Variants of a minibinder against competence protein ComFB

The target was competence protein ComFB from Bacillota.

Target sequence: MGLLNENITKEEQNEMILANTAEELVIMTVNEVISKIDMCSCDICKLNACAIALNKLEPHYVTTTRGKLLAKIITEKMNYHTEVLVEVTKALLAVKENPLH

Starting binder sequence: SEEARKARFRRDIREAARMALEKLADIKKELREEILGAPHESEESLEADLEQLERFYRKNQKRIRDDMAEELRKVN

Computed backbone of the complex, before any changes:
Amino acid sequence: MGLLNENITKEEQNEMILANTAEELVIMTVNEVISKIDMCSCDICKLNACAIALNKLEPHYVTTTRGKLLAKIITEKMNYHTEVLVEVTKALLAVKENPLH
Amino acid sequence: SEEARKARFRRDIREAARMALEKLADIKKELREEILGAPHESEESLEADLEQLERFYRKNQKRIRDDMAEELRKVN
Repeated sequence: MGLLNENITKEEQNEMILANTAEELVIMTVNEVISKIDMCSCDICKLNACAIALNKLEPHYVTTTRGKLLAKIITEKMNYHTEVLVEVTKALLAVKENPLH
Repeated sequence: SEEARKARFRRDIREAARMALEKLADIKKELREEILGAPHESEESLEADLEQLERFYRKNQKRIRDDMAEELRKVN
């Protein structure tokens, strides 16, 4: 038998897929928020905001194989998205005040 | 002027807060659809999951509002 992951149902794989990396979520959020704020949107400002936000966030991975954990995953996903939104917003405001370029 | 710069920064914080609350509402809608589409053990279990989602939605709304209010206070 290979790794337990290959014969595990697709439902279990889909639950693991819900655990996004912090970097991907932060990059997506910076791109969305920076378009709504009147500030420089160059790659330097974006990457600086990403770095500031990521240094304040902890990695967040959630895996589950059962329905009982589904509610916990939903709760943690909402809480983590909220934390990302807050930290990215604060990072972009800080970069707006003190751009590196 | 300094007051004009502060006024613009406060406007930016308020606009960012509105956008964050909009994103949170979209996330709630998406998660609600996930709950409704998943197998549930009973109608009571479904209702409990939806109530929990609503409670966490409101808690996260408050967090966004509180954190952005703190950012507004820092401008002074």

All structures and changes in binding described here came from prediction, and none was measured.

The first variant, Y57V, changed a tyrosine on the binder's second helix that rested against target Met78. The prediction was that valine would greatly impair engagement with the target. No reliable bound arrangement emerged, so the starting design remained the baseline. Valine was probably too short to cover the methionine as the ring had.

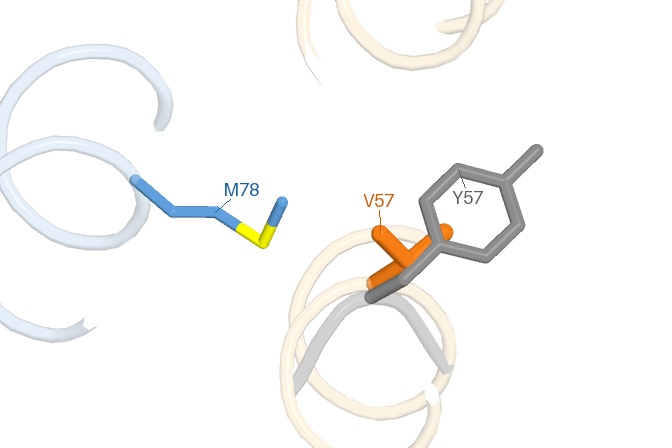
Y57V laid onto the earlier design's pose, with the old side chain gray, the new one orange and target Met78 blue. Each close-up shows one of several predicted models, with close polar atoms joined by dashes; the discussion ignores those that don't recur across predictions.

G37A added a methyl group at a first-helix position with no steady target contact. The computed verdict was roughly neutral for binding. Ala37 also stayed clear of the target, and although alanine generally suits helices better than glycine does, the mutation was not kept.

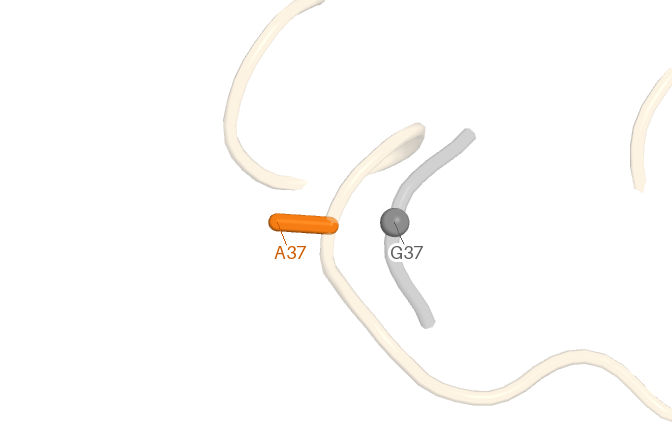
G37A, with no target residue near enough to be drawn.

D67P replaced a second-helix aspartate that lay against target Val86. Judged against the baseline, the predicted effect was a reduction in binding. The variant could not be placed with confidence and was dropped. Proline lacks a backbone amide hydrogen and may have distorted the helix.

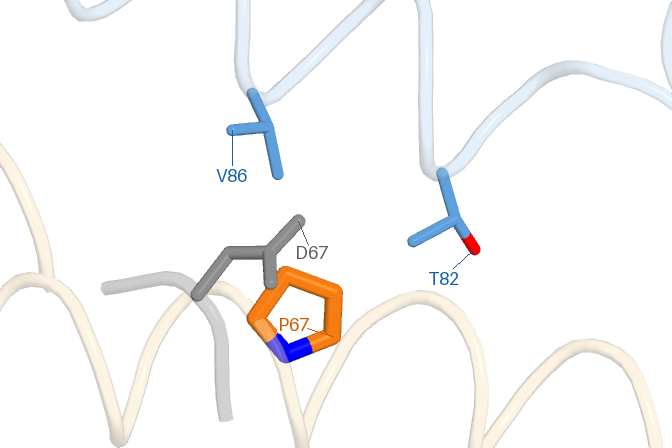
D67P beside target Thr82 and Val86.

K23E reversed the charge of a first-helix lysine that formed a salt bridge with target Glu32 and touched target Leu85. Modelled binding afterward was far weaker. The complex was uncertain, but a carboxylate here would plausibly repel Glu32 and suit the nonpolar leucine poorly. The baseline stood.

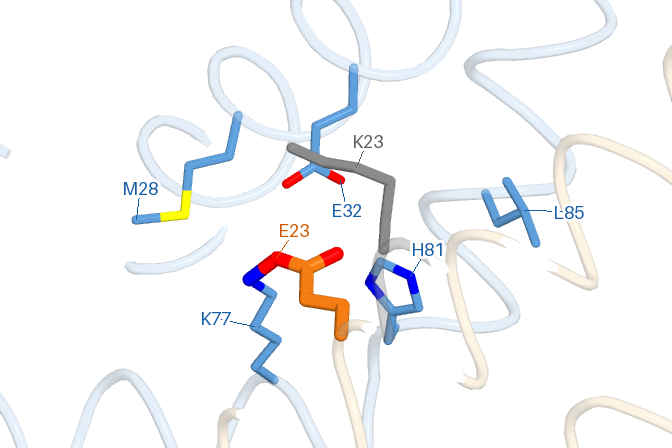
K23E among target residues including Glu32, His81 and Leu85.

E71R altered a second-helix glutamate that leaned on target Lys90. In summary, the prediction was a large setback. No dependable pose was found, and the glutamate stayed. Arginine probably brought an unfavorable positive charge close to that lysine.

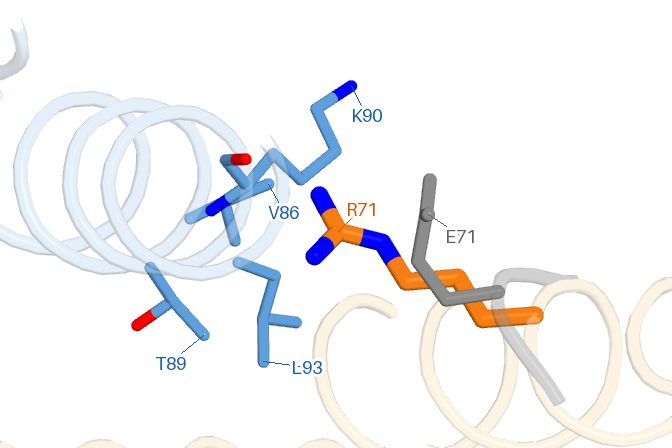
E71R laid onto the earlier design's pose, with target Val86, Thr89, Lys90 and Leu93.

L53V shortened a second-helix leucine in contact with target Met78. With this mutation, engagement was expected to be severely impaired. The variant had no convincing placement and was set aside. Valine reaches less far and favors helices less than leucine, and either could have mattered.

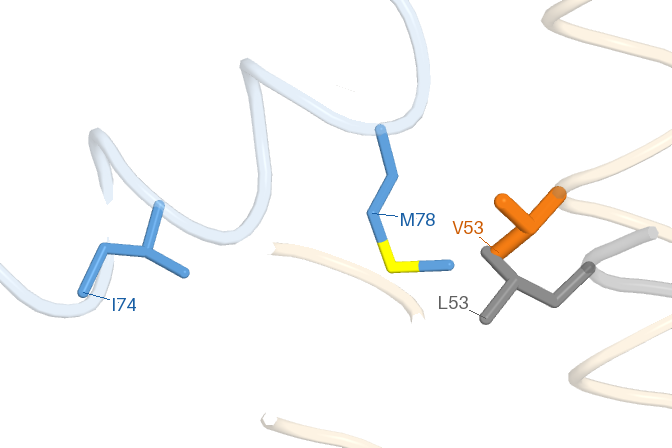
L53V near target Ile74 and Met78.

K28Y put an aromatic ring in place of a first-helix lysine that lay along target Met78. The mutation was predicted to destabilize binding. Its contacts could not be assigned reliably, though a rigid ring may have fitted less easily than the flexible lysine, which was retained.

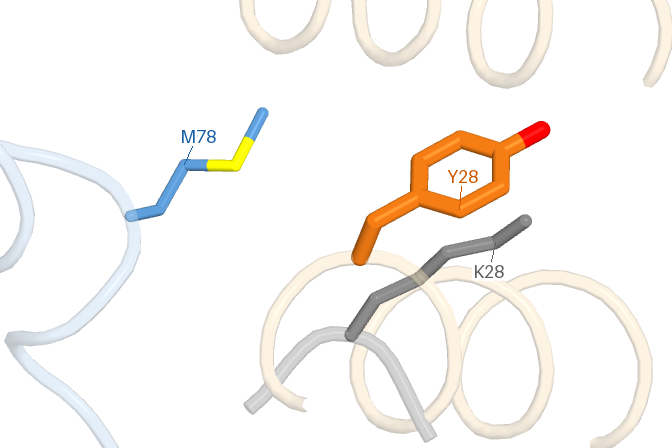
K28Y next to target Met78.

K23I returned to binder Lys23, the neighbor of target Glu32 and Leu85. Relative to the baseline, the computed effect on binding was an improvement. Ile23 gave up the salt bridge but still touched both residues, and binder Phe56 gained contact with target Asn79. Nonpolar packing seemed more useful here than the charge pair. This variant became the baseline.

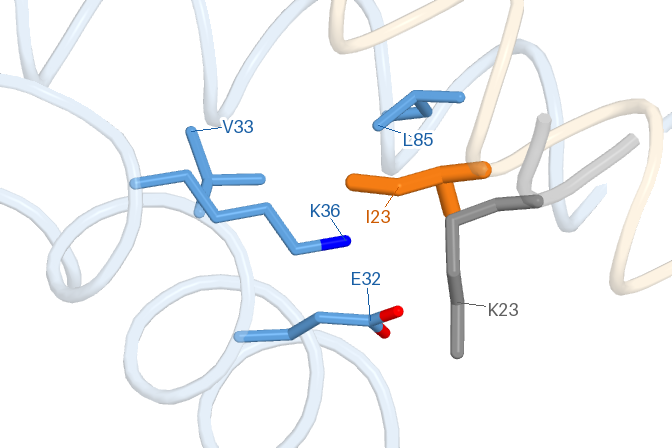
K23I with target Glu32, Val33, Lys36 and Leu85.

L31W enlarged a first-helix leucine nestled among target Ile74, Lys77 and Met78. Predicted binding became much weaker. No trustworthy complex formed in the model, perhaps because the indole ring overfilled the space. Leucine was kept.

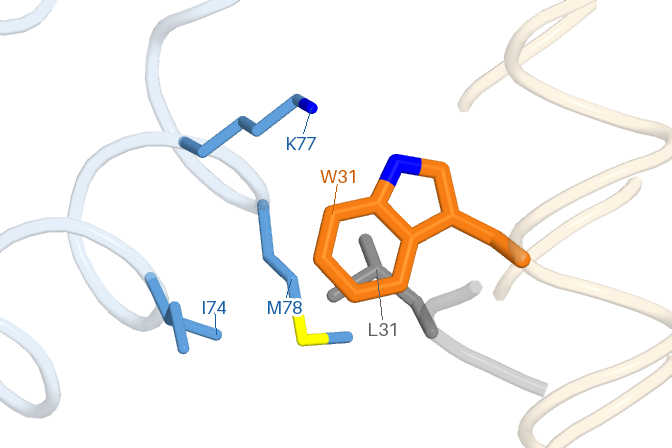
L31W beside target Ile74, Lys77 and Met78.

I27L moved the branch point of a first-helix side chain that touched target His81. The prediction amounted to a roughly neutral change. Leu27 reached target Met78 as well as His81, and binder Arg63 gained a hydrogen bond to the backbone of target Asn79. The added contacts brought no clear benefit, and the baseline stayed.

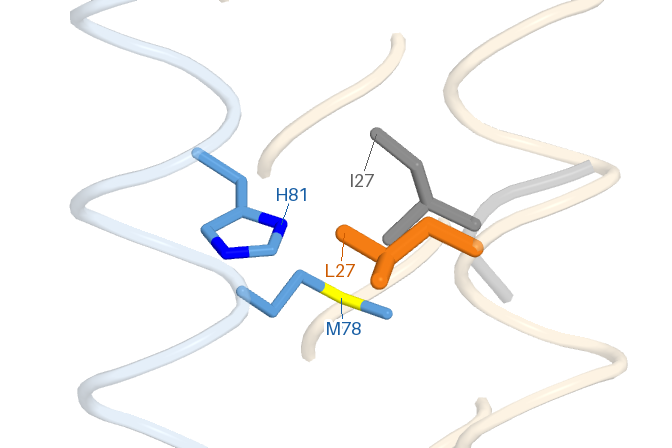
I27L with target Met78 and His81.

L24Q introduced an amide where binder Leu24 only grazed target Met78, Thr82 and Leu85. Once the binder took on this mutation, its predicted engagement was sharply impaired. No credible pose emerged, and the variant was discarded. Such light contacts did not explain so large a loss, although leucine may also have supported packing between the binder's helices.

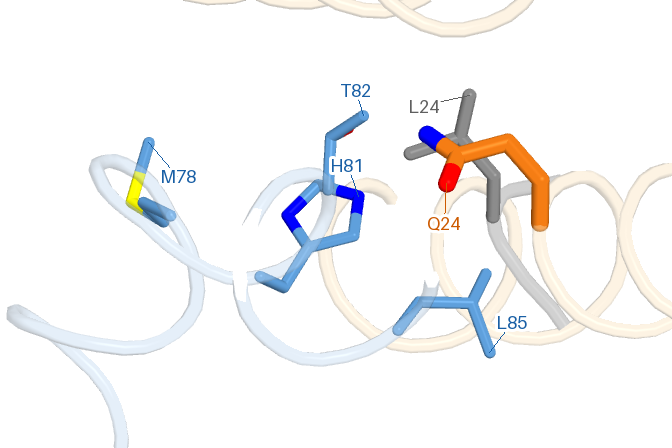
L24Q among target Met78, His81, Thr82 and Leu85.

R5F replaced an arginine, early in the first helix, that formed a salt bridge with target Glu97 in the baseline. The modelled verdict was strongly destabilizing for binding. The bound geometry was unresolved, but phenylalanine could not pair with the glutamate, which probably contributed. Arginine remained.

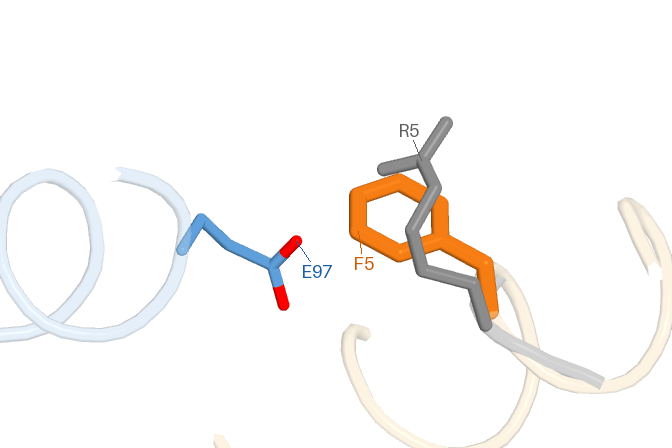
R5F laid onto the earlier design's pose, with target Glu97.

E34D/F56N changed both helices. Binder Glu34 had formed a salt bridge with target Lys77, while binder Phe56 had rested on target Thr75 and Asn79. Against the baseline, the pair was predicted to improve binding. Asp34 made no steady contact, and Asn56 only brushed target Met78 and Asn79. Binder Leu24 gained contact with Met78 as binder Leu53 lost it, and binder Leu31 and Ile35 parted from target Ile74. These contacts did not account for the gain, and neither mutation could be credited alone. Both entered the baseline.

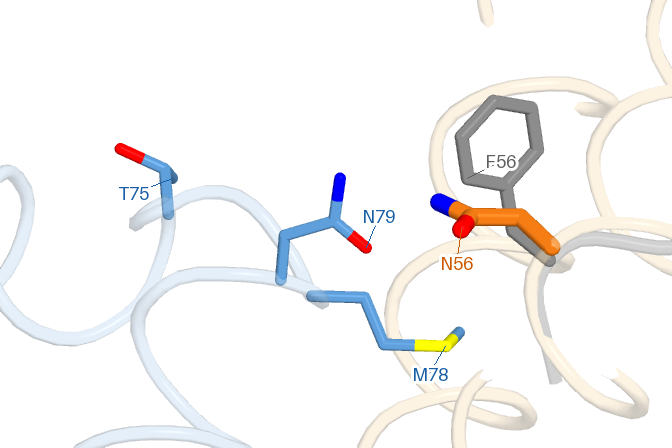
F56N near target Thr75, Met78 and Asn79.

M19V changed a first-helix methionine lying against target Val33, Lys36 and Ile37. Binding after the mutation was computed to be stronger. Val19 kept the same partners. Elsewhere, binder Arg8 gained a salt bridge with target Glu97, binder Ile23 reached target Val33, and binder Leu31 regained target Ile74. The compact side chain may have let the helix settle closer. The mutation was carried forward.

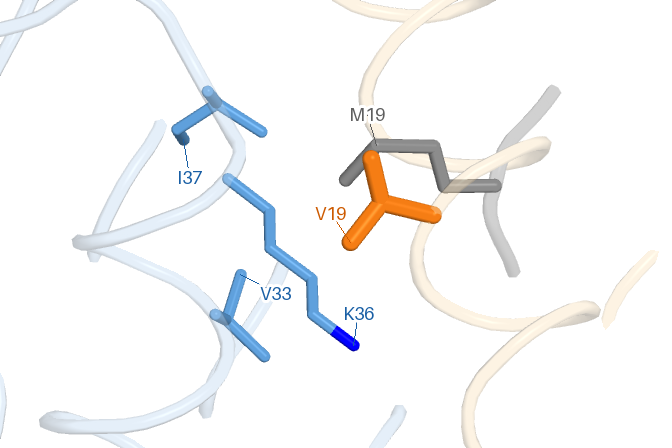
M19V with target Val33, Lys36 and Ile37.

A20Y placed a ring where binder Ala20 met target Leu85. Overall, it was a major predicted setback. The binder could not be positioned reliably, suggesting that there was too little room for tyrosine. The baseline kept its alanine.

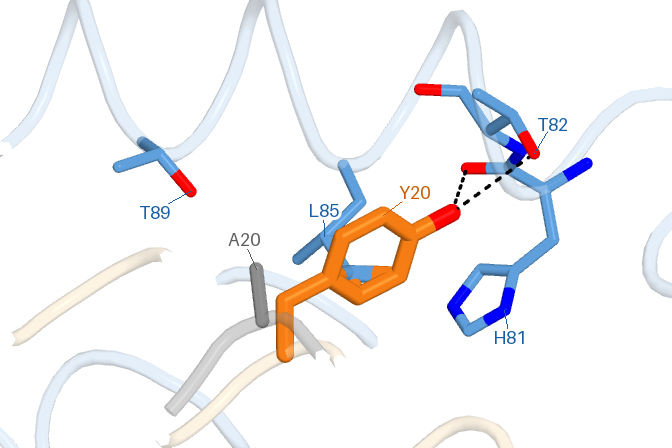
A20Y among target His81, Thr82, Leu85 and Thr89.

L24N/Q52Y altered binder Leu24, by then resting on target Met78, and binder Gln52, which skimmed target Thr75. With both mutations, engagement was expected to be about preserved. Asn24 hydrogen-bonded to target Thr82, and Tyr52 lay against target Lys72 and Thr75. Binder Ile13 gained contact with target Leu93, as did binder Ile35 and Asp49 with target Ala71. Meanwhile, binder Arg8 lost its salt bridge and binder Asn56 left target Met78. The new hydrogen bond or the tyrosine may have offset the missing leucine, but their effects could not be separated. Neither mutation was adopted.

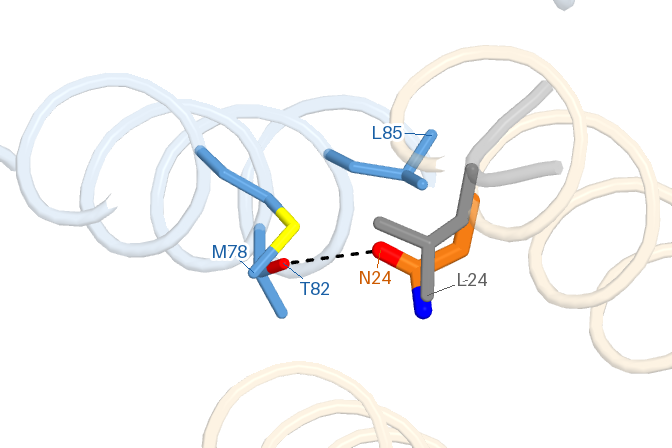
L24N beside target Met78, Thr82 and Leu85.

I23N put a polar side chain where binder Ile23 touched target Glu32, Val33 and Leu85. Compared with the baseline, modelled binding was reduced. Asn23 held only Leu85, and binder Leu24 lost contact with target Met78. Together with lysine and glutamate at this position, the result suggested a preference for nonpolar surface. Isoleucine stayed.

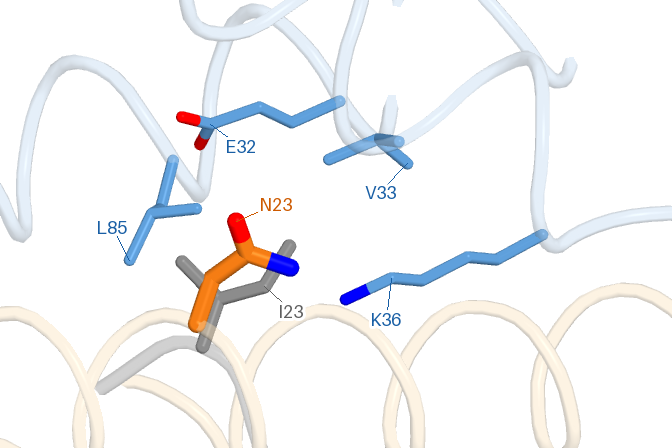
I23N with target Glu32, Val33, Lys36 and Leu85.

I27Y substituted an aromatic residue for binder Ile27, which sat against target His81. Predicted binding was about the same. Tyr27 spread across target Lys77, Met78 and His81, while binder Leu53 lost its contact with Met78. The position apparently had room for a ring without rewarding it, and the baseline was unchanged.

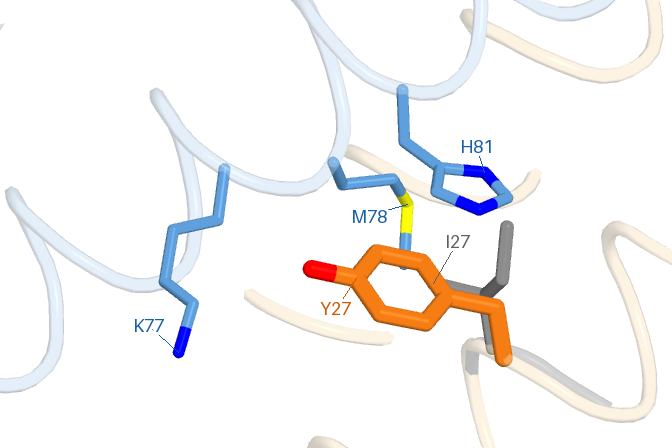
I27Y near target Lys77, Met78 and His81.

The best design overall carried M19V/K23I/E34D/F56N. Its predicted binding was far better than that of the start, and its interface was modelled with moderate confidence.

Final sequence: SEEARKARFRRDIREAARVALEILADIKKELREDILGAPHESEESLEADLEQLERNYRKNQKRIRDDMAEELRKVN

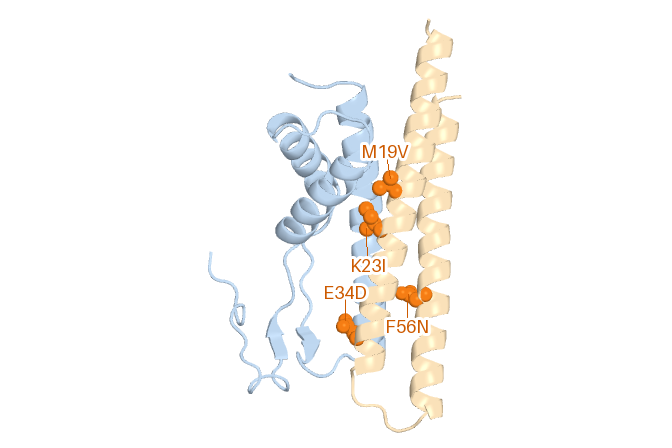
The whole final complex, with the target pale blue, the binder pale orange and the side chains that differ from the start as orange spheres.

Against this target, the predictions favored closely fitted nonpolar packing. Binder Leu24, Lys28, Leu31, Leu53 and Tyr57 surrounded target Met78, and each single substitution tried among them lowered predicted binding. Toward target Val33, Ile37 and Leu85, the preferred binder residues were a compact valine at 19, a small alanine at 20 and a branched, nonpolar isoleucine at 23. Binder position 27 was more permissive, accepting isoleucine, leucine or tyrosine.

Polar contacts bordered this packing. In the final model, binder Asn56 and Asn60 hydrogen-bonded to target Asn79, and Asn60 also to target Thr82, although Asn56 was introduced only together with Asp34. The predictions also favored complementary charges, with binder arginines at 5 and 8 near target Glu97, binder Asp12 near target Lys96 and binder Glu71 near target Lys90. They disfavored like charges facing target Glu32 or Lys90 and, on the binder, aromatic rings at 5, 20, 28 or 31, shortening to valine at 53 or 57, asparagine at 23, glutamine at 24 and proline within the helix at 67.